# Recognizing a hydrophobic, arginine-rich site on a Frankia DUF3846 protein

A surface that mixes hydrophobic side chains with arginines asks two things of a partner: to cover the nonpolar groups, and to leave the charges either paired or in water. The DUF3846 domain-containing protein from Frankia presents such a site, built from helices and loops. Its partner here is a 70-residue minibinder.

Target sequence: MSASITGIRLPADRDRPPEVITFRPRDLFLVQGIVGGPIEAVSLIEPAGTLWVNKEGLALRLPVNLRASYLARAANPTRRGVVLLGNALLVGPADAQGRDTSVAPEYRAVLLDDPARVRVDLVSTGDERRVLPVDGTWRNPFAAYAEGLHIAAAFPEAAVRLRPA

Starting binder sequence: MDYDEYAEEITKEEFEELIEKYRHLSSDFEIKSDGSQIFSADTDDSLIVLEYDGEGYYVYEFDTDGDELR

Here is the predicted structure of the unmutated complex.
């Protein structure tokens, strides 16, 4: 049974909003078309997922994707300085057969469902899971990621996770 | 808008000076197997990205305060 999955397209152009993409798992042609070339995976830990980007982005001089960069830094504490280039596709973690899965509902809730405000949680990704809510709310989820990352500088193993306020 | 429009081409000497200037704020510096390089540093209200793509040296400065991350 070949079910469609959902992902979120994150254009490098910040004037273009995130958008839902529905596609079949393993549709390499579609993913390559979105990123504009051969693909590279960036692993996300919390919430779990994959960002697909162009493997050749620097050689092609693709523009910095600030939104994808801050999302990846937030979701993966081992990649806090990562810079992603060009258009990105956000999906869920690969399954046991290496197929893409649908983007986690936590990403959808803040990036597509257009909540009026979001909150920030710092989530330990080490041996002990702890959630530390951050005071305040933000209208812009990517500004929330950036501020959360600033706070998380004191917590090197914490992911920055958003939720609707 | 042309995505290359906000990159500023700089000299190798300027690139090296900017890396040294911002090294204490760096969260990542990657030298790829082909010799290309990408460096990032966060200030209070901006992100500095320095690139060497194998042919030229470039700097981006992104305002990260307020609505610039919309």
């Amino acid at each position: 049974m070949s079910a469609s999955i959902t992902g979120i397209r994150l254009p490098a152009d910040r004037d273009r909003p995130p958008e839902v993409i529905t596609f079949r798992p393993r549709d390499l042609f579609l993913v390559q078309g979105i990123v504009g070339g051969p693909i590279e995976a960036v692993s996300l830990i919390e919430p779990a997922g994959t960002l697909w980007v162009n493997k050749e982005g620097l050689a092609l001089r693709l523009p910095v994707n600030l939104r994808a960069s801050y999302l990846a830094r937030a979701a993966n504490p081992t990649r806090r300085g990562v810079v992603l280039l060009g258009n990105a596709l956000l999906v869920g973690p690969a399954d046991a057969q290496g197929r893409d899965t649908s983007v986690a509902p936590e990403y959808r809730a803040v990036l597509l469902d257009d909540p009026a405000r979001v909150r920030v949680d710092l989530v330990s990704t080490g041996d002990e899971r702890r959630v530390l809510p951050v005071d305040g709310t933000w209208r812009n989820p990517f500004a929330a990621y950036a501020e959360g990352l600033h706070i998380a500088a004191a917590f090197p193993e914490a992911a920055v996770r958003l939720r609707p306020a | 808008m042309d995505y290359d429009e906000y990159a500023e081409e700089i000299t190798k000497e300027e690139f090296e000076e900017l890396i040294e200037k911002y090294r204490h704020l760096s969260s990542d510096f990657e030298i790829k197997s082909d010799g290309s390089q990408i460096f990032s540093a966060d200030t209070d209200d901006s992100l500095i990205v320095l690139e060497y793509d194998g042919e030229g040296y470039y700097v981006y400065e992104f305002d990260t305060d307020g609505d610039e991350l919309r």

All structures and binding outcomes here are computational estimates, and none has been measured.

At the start, the binder's four strands and their loops meet the target. Binder I38 and V49 rest against target V83, binder F62 against target V64 and L66, and binder L69 against target L66, Y70, F142 and A143. Binder D42, D53 and R70 form salt bridges with target R73, R61 and D15, respectively.

## 1. S36I and D63Y

When S36I and D63Y enter the binder, predicted affinity for the target falls sharply. On strand 2, I36 meets target L58 as serine did, while on strand 4, Y63 loses the aspartate's faint contact with target R14. Binder L47 also displaces T64 as a partner of target Y70. These modest shifts do not explain so large a loss, and neither replacement can be singled out.

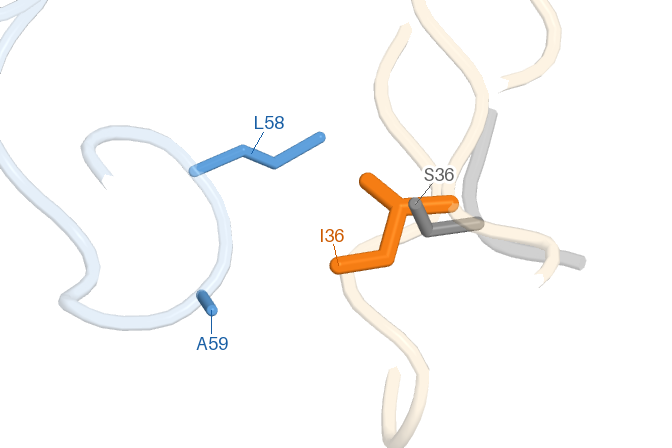
Binder S36I beside target L58 and A59, with the old side chain gray, the new one orange and target residues blue. In every panel, a dashed line is a polar contact in that particular model; some don't hold up in repeat predictions, and the text doesn't count them.

## 2. D28Q

Carrying D28Q, the binder forms a modelled interaction that roughly matches that of the best design so far, still the starting sequence. Glutamine keeps this strand 1 position against target G81 and adds a hydrogen bond to its backbone. That bond may only repay the cost of shedding water, and the mutant is set aside.

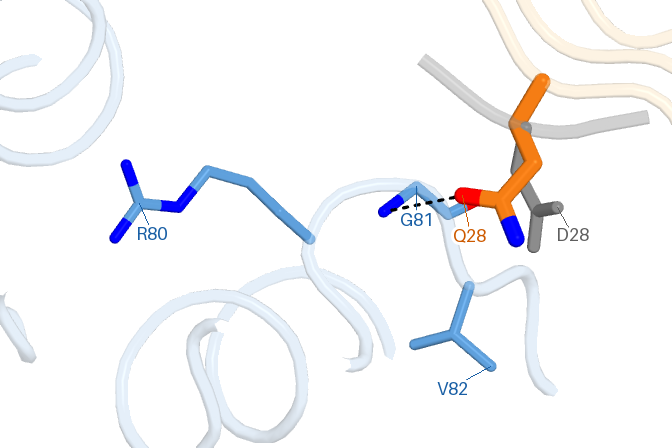
Binder D28Q with target R80, G81 and V82.

## 3. D28V

By the model's reckoning, the D28V mutant is about as good a binder as the best design so far. Valine lies against target G81 as aspartate did, which suggests that this contact needs neither a charge nor a polar side chain. D28 stays.

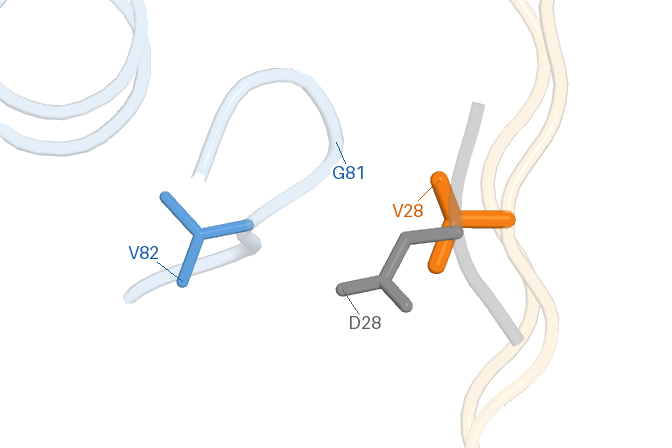
Binder D28V with target G81 and V82.

## 4. Y52L

Relative to the best design so far, Y52L makes the predicted interaction weaker. Both tyrosine and leucine at this strand 3 position only graze target L58, so the contacts offer no explanation. The aromatic ring may help support the binder's own fold, and it is retained.

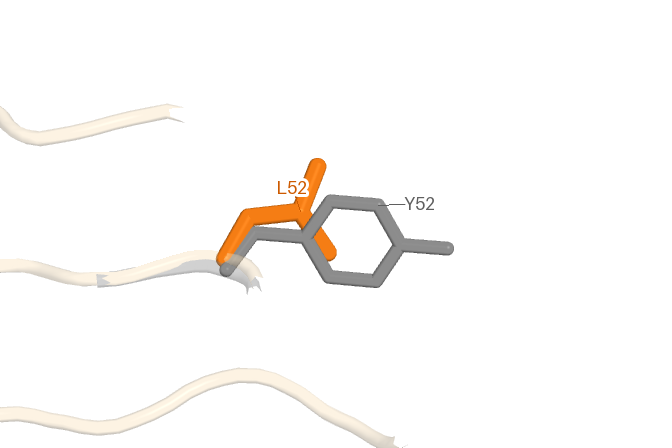
Binder Y52L, with no target residue near enough to draw.

## 5. D4Y and Y52M

With D4Y and Y52M in the binder, computed affinity drops steeply. Beforehand, loop residue D4 has no stable target contact and Y52 only brushes target L58. The mutant cannot be placed reliably on the target and is discarded. Losing Y52 again accompanies a decline, although D4Y may contribute.

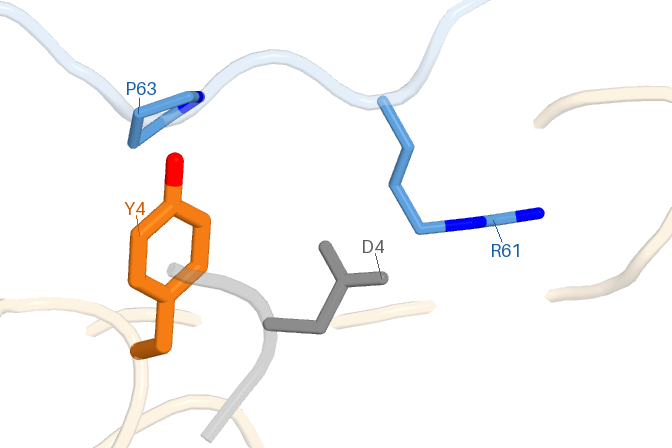
Binder D4Y with target R61 and P63.

## 6. R70H

Bearing R70H, the binder is expected to hold the target about as firmly as the best design so far. Its terminal residue gives up the salt bridge to target D15 and makes a backbone hydrogen bond to target R67. The exchange appears even and is not adopted.

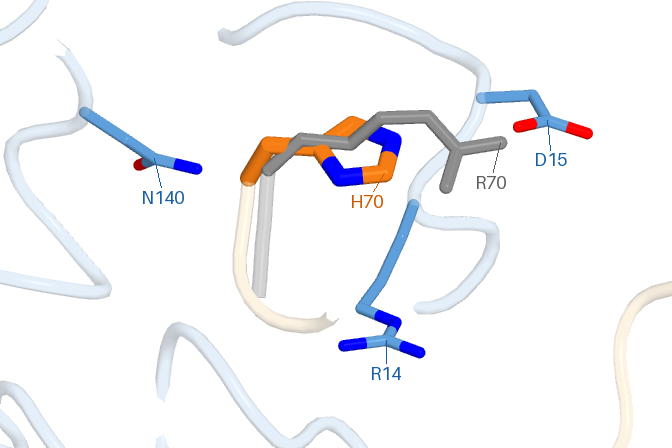
Binder R70H with target R14, D15 and N140.

## 7. R70Q

The model puts the R70Q mutant roughly level with the best design so far. The bridge to target D15 disappears again, this time in favor of a backbone hydrogen bond to target N140. The ion pair seems replaceable, as those exposed to water often are, but glutamine is not carried forward.

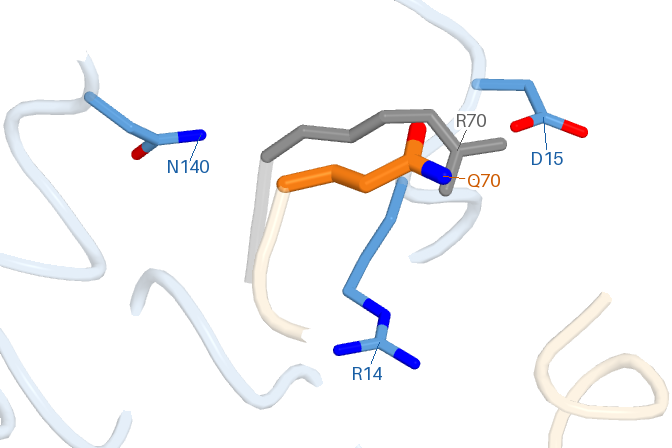
Binder R70Q with target R14, D15 and N140.

## 8. Y3L

Compared with the best design so far, Y3L leaves the computed interaction essentially unchanged. This loop position trades a marginal contact with target D13 for an equally marginal one with target R14. Neither seems to matter much, and the starting sequence stands.

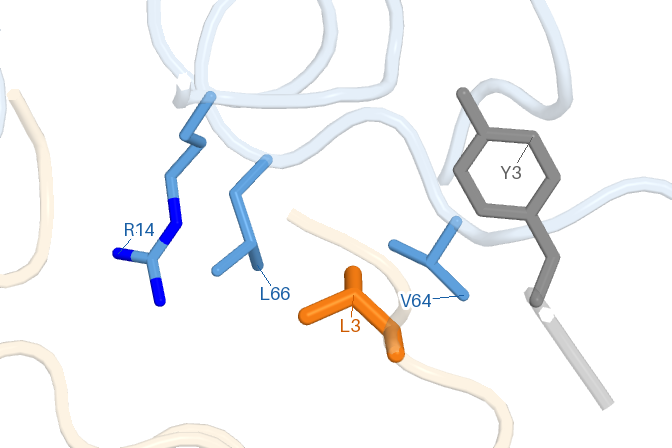
Binder Y3L with target R14, V64 and L66, the old binder superimposed on the new pose.

## 9. D28N and Q37A

When D28N and Q37A go into the binder, predicted affinity rises. N28 sits against target G81 as aspartate did, and A37, on strand 2, skims target L58 as glutamine did. The contacts do not account for the gain, nor can either replacement claim it alone. Since D28Q and D28V make little difference, simply removing the charge is unlikely to be enough. This mutant becomes the best design so far.

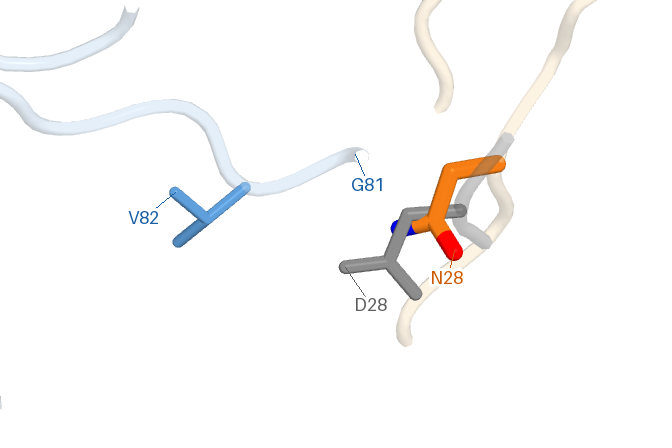
Binder D28N with target G81 and V82.

## 10. F62W and L69T

Carrying F62W and L69T, the binder forms a far weaker modelled interaction than the best design so far. In the parent, F62 on strand 4 covers target V64 and L66, and loop residue L69 lies against target L66, Y70 and F142. The mutant yields no trustworthy bound arrangement and is dropped. Tryptophan may be too bulky, or threonine too small and polar, but the two effects cannot be separated.

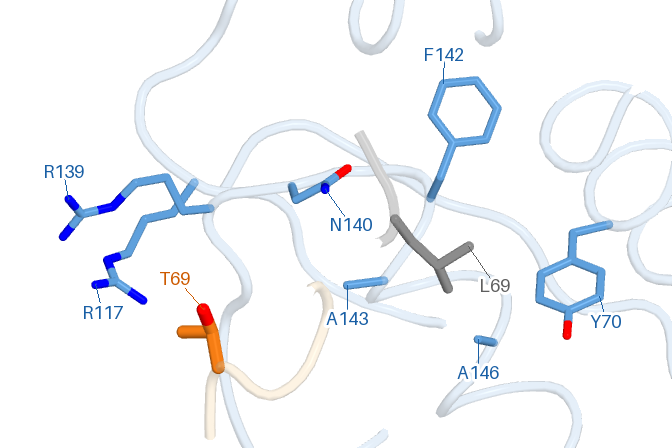
Binder L69T, superimposed on the earlier design's pose, with target residues including Y70, N140, F142 and A143.

## 11. D63W

By the model's estimate, the D63W mutant binds about as well as the best design so far. Aspartate makes glancing contact with target R14, and tryptophan does little more with target R14 and L66, so it is not kept. Tolerance of a large ring here casts suspicion on S36I in the first mutant, though the ring and the background both differ.

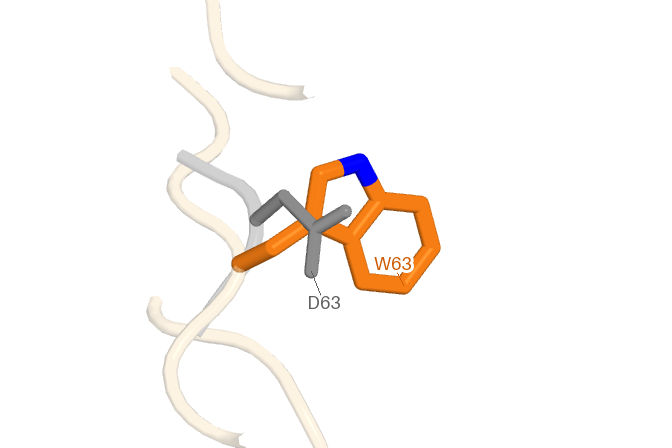
Binder D63W, with no target residue close enough to show.

## 12. I38L and Y58F

Relative to the best design so far, I38L and Y58F weaken the predicted interaction. Binder position 38, on strand 2, still meets target L58 and V83, and binder position 58, on strand 4, still meets target R61. With partners unchanged, the cause is uncertain: altered branching may loosen the fit, or the tyrosine hydroxyl may suit the arginine's polar surroundings. Both original residues stay.

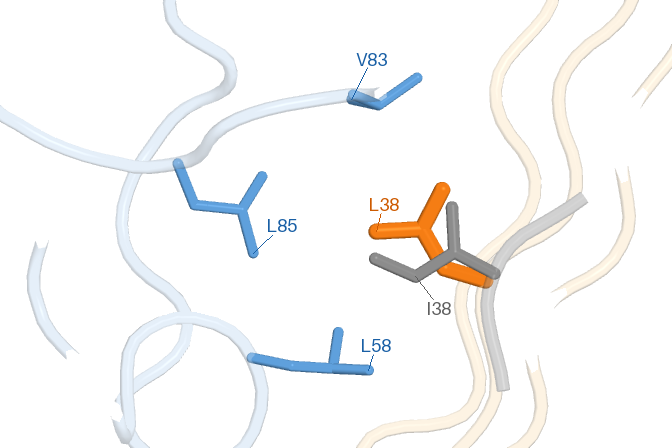
Binder I38L with target L58, V83 and L85.

## 13. G66H

When G66H is introduced, computed affinity holds about steady. The binder's loop glycine lightly touches target N140 and A143, whereas histidine finds no lasting partner. Those light contacts appear dispensable, and the replacement is left behind.

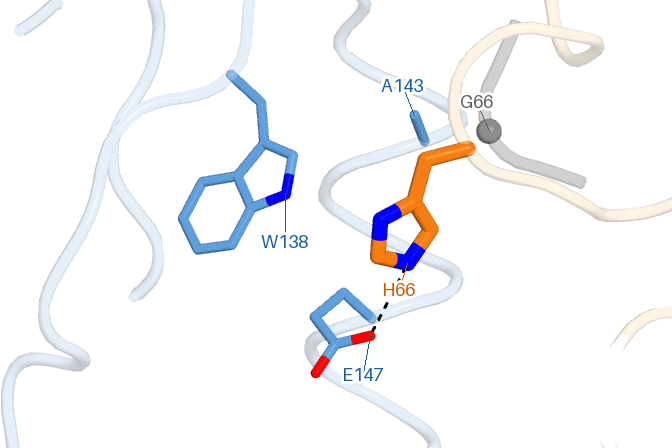
Binder G66H with target W138, A143 and E147.

## 14. Y3F and L69I

With Y3F and L69I, the binder's expected grip is comparable to that of the best design so far. F3 loses a faint contact with target R14. I69 preserves leucine's contacts with target L66, Y70 and F142, along with its backbone hydrogen bond to target N140. This patch apparently accepts either aliphatic shape, but neither replacement is retained.

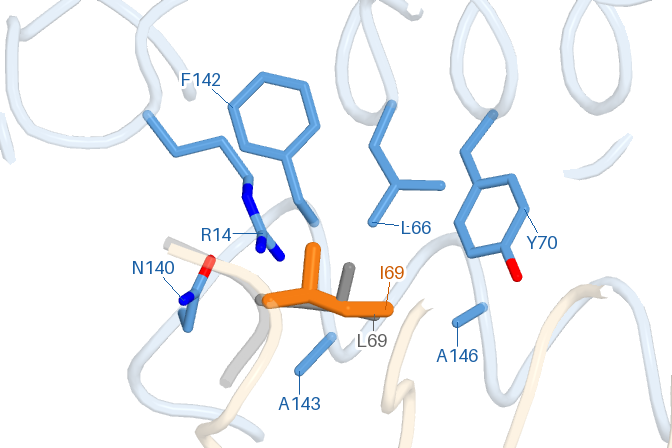
Binder L69I among target residues including L66, Y70, N140 and F142.

## 15. N28L and D53L

By the model's reckoning, the mutant with N28L and D53L is a weaker binder than the best design so far. Binder position 28 shifts from target G81 to V83. Loop residue L53 touches target L58 and R61 but cannot form aspartate's salt bridge to R61, and binder E68 loses its backbone hydrogen bond to target R14. The missing ion pair is a plausible cause, though it is not isolated. The mutant is rejected.

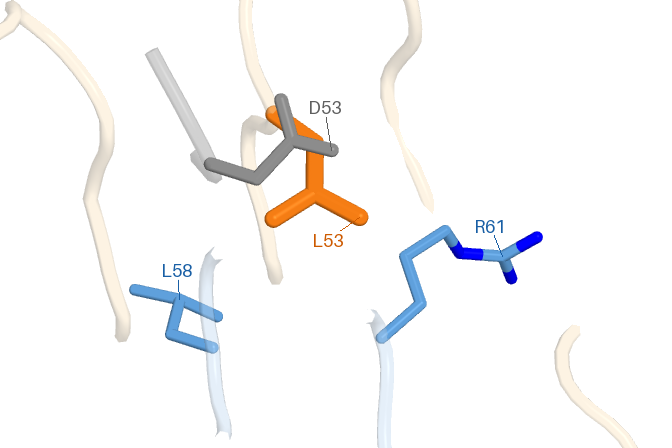
Binder D53L with target L58 and R61.

## 16. R70W

Against the best design so far, R70W makes the predicted interaction stronger. In place of the salt bridge to target D15, the binder's terminal residue now nestles among target L66, R67, Y70, F142, A143 and A146.

The neighboring loop adjusts. Binder L69 withdraws from target Y70 and F142 and takes over from binder E68 the backbone hydrogen bond to target R14. Binder D67 settles against target N140 and bonds to it through the backbone. Histidine and glutamine also lose the salt bridge but bring no gain, so the benefit probably comes from the broad indole ring covering this largely nonpolar helical patch. R70W is kept.

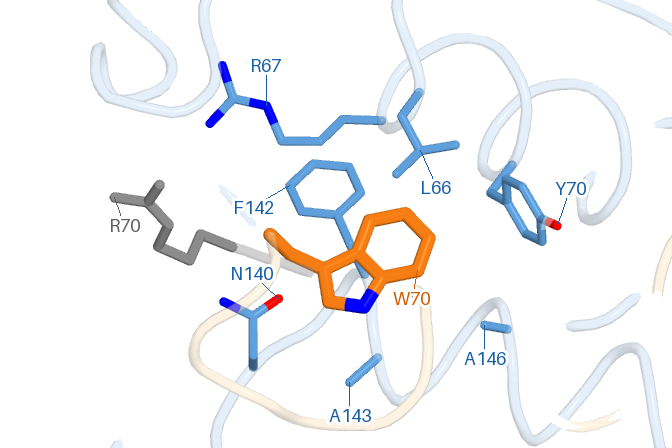
Binder R70W among target L66, R67, Y70, N140, F142, A143 and A146.

## The resulting design

The best design overall carries D28N, Q37A and R70W. It is predicted to bind far better than the starting binder, and its interface is modelled with confidence.

Final binder sequence: MDYDEYAEEITKEEFEELIEKYRHLSSNFEIKSDGSAIFSADTDDSLIVLEYDGEGYYVYEFDTDGDELW

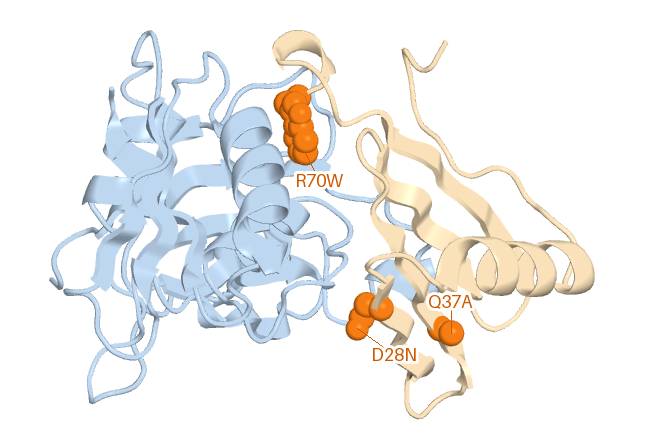
The whole final complex, with the target pale blue, the binder pale orange and side chains that differ from the start as orange spheres.

## What this target wants from a binder

The predictions favor hydrophobic cover for the helical patch around target L66, Y70 and F142, best supplied here by tryptophan at binder position 70. Without it, leucine or isoleucine at binder position 69 serves. The favored strands bring binder I38 and V49 to target V83, binder Y60 and F62 to target V64, and binder L47 and F62 to target L66.

The favored design also answers target arginines with acids: binder D42 for target R73, and binder E51 and D53 for target R61. Binder S40 adds hydrogen bonds to target R73 and the G81 backbone. These roles rest mostly on the modelled structure, since none is tested alone. Binder N28 and A37 are favored as a pair, for reasons the contacts leave open.

The predictions discourage replacing binder Y52, however slight its target contact. They also disfavor S36I with D63Y, F62W with L69T, I38L with Y58F, and N28L with D53L, each as a combination. The peripheral replacements Y3L, D63W and G66H offer no expected gain, and the clearest predicted benefit comes from a large aromatic side chain placed where the target has nonpolar surface to receive it.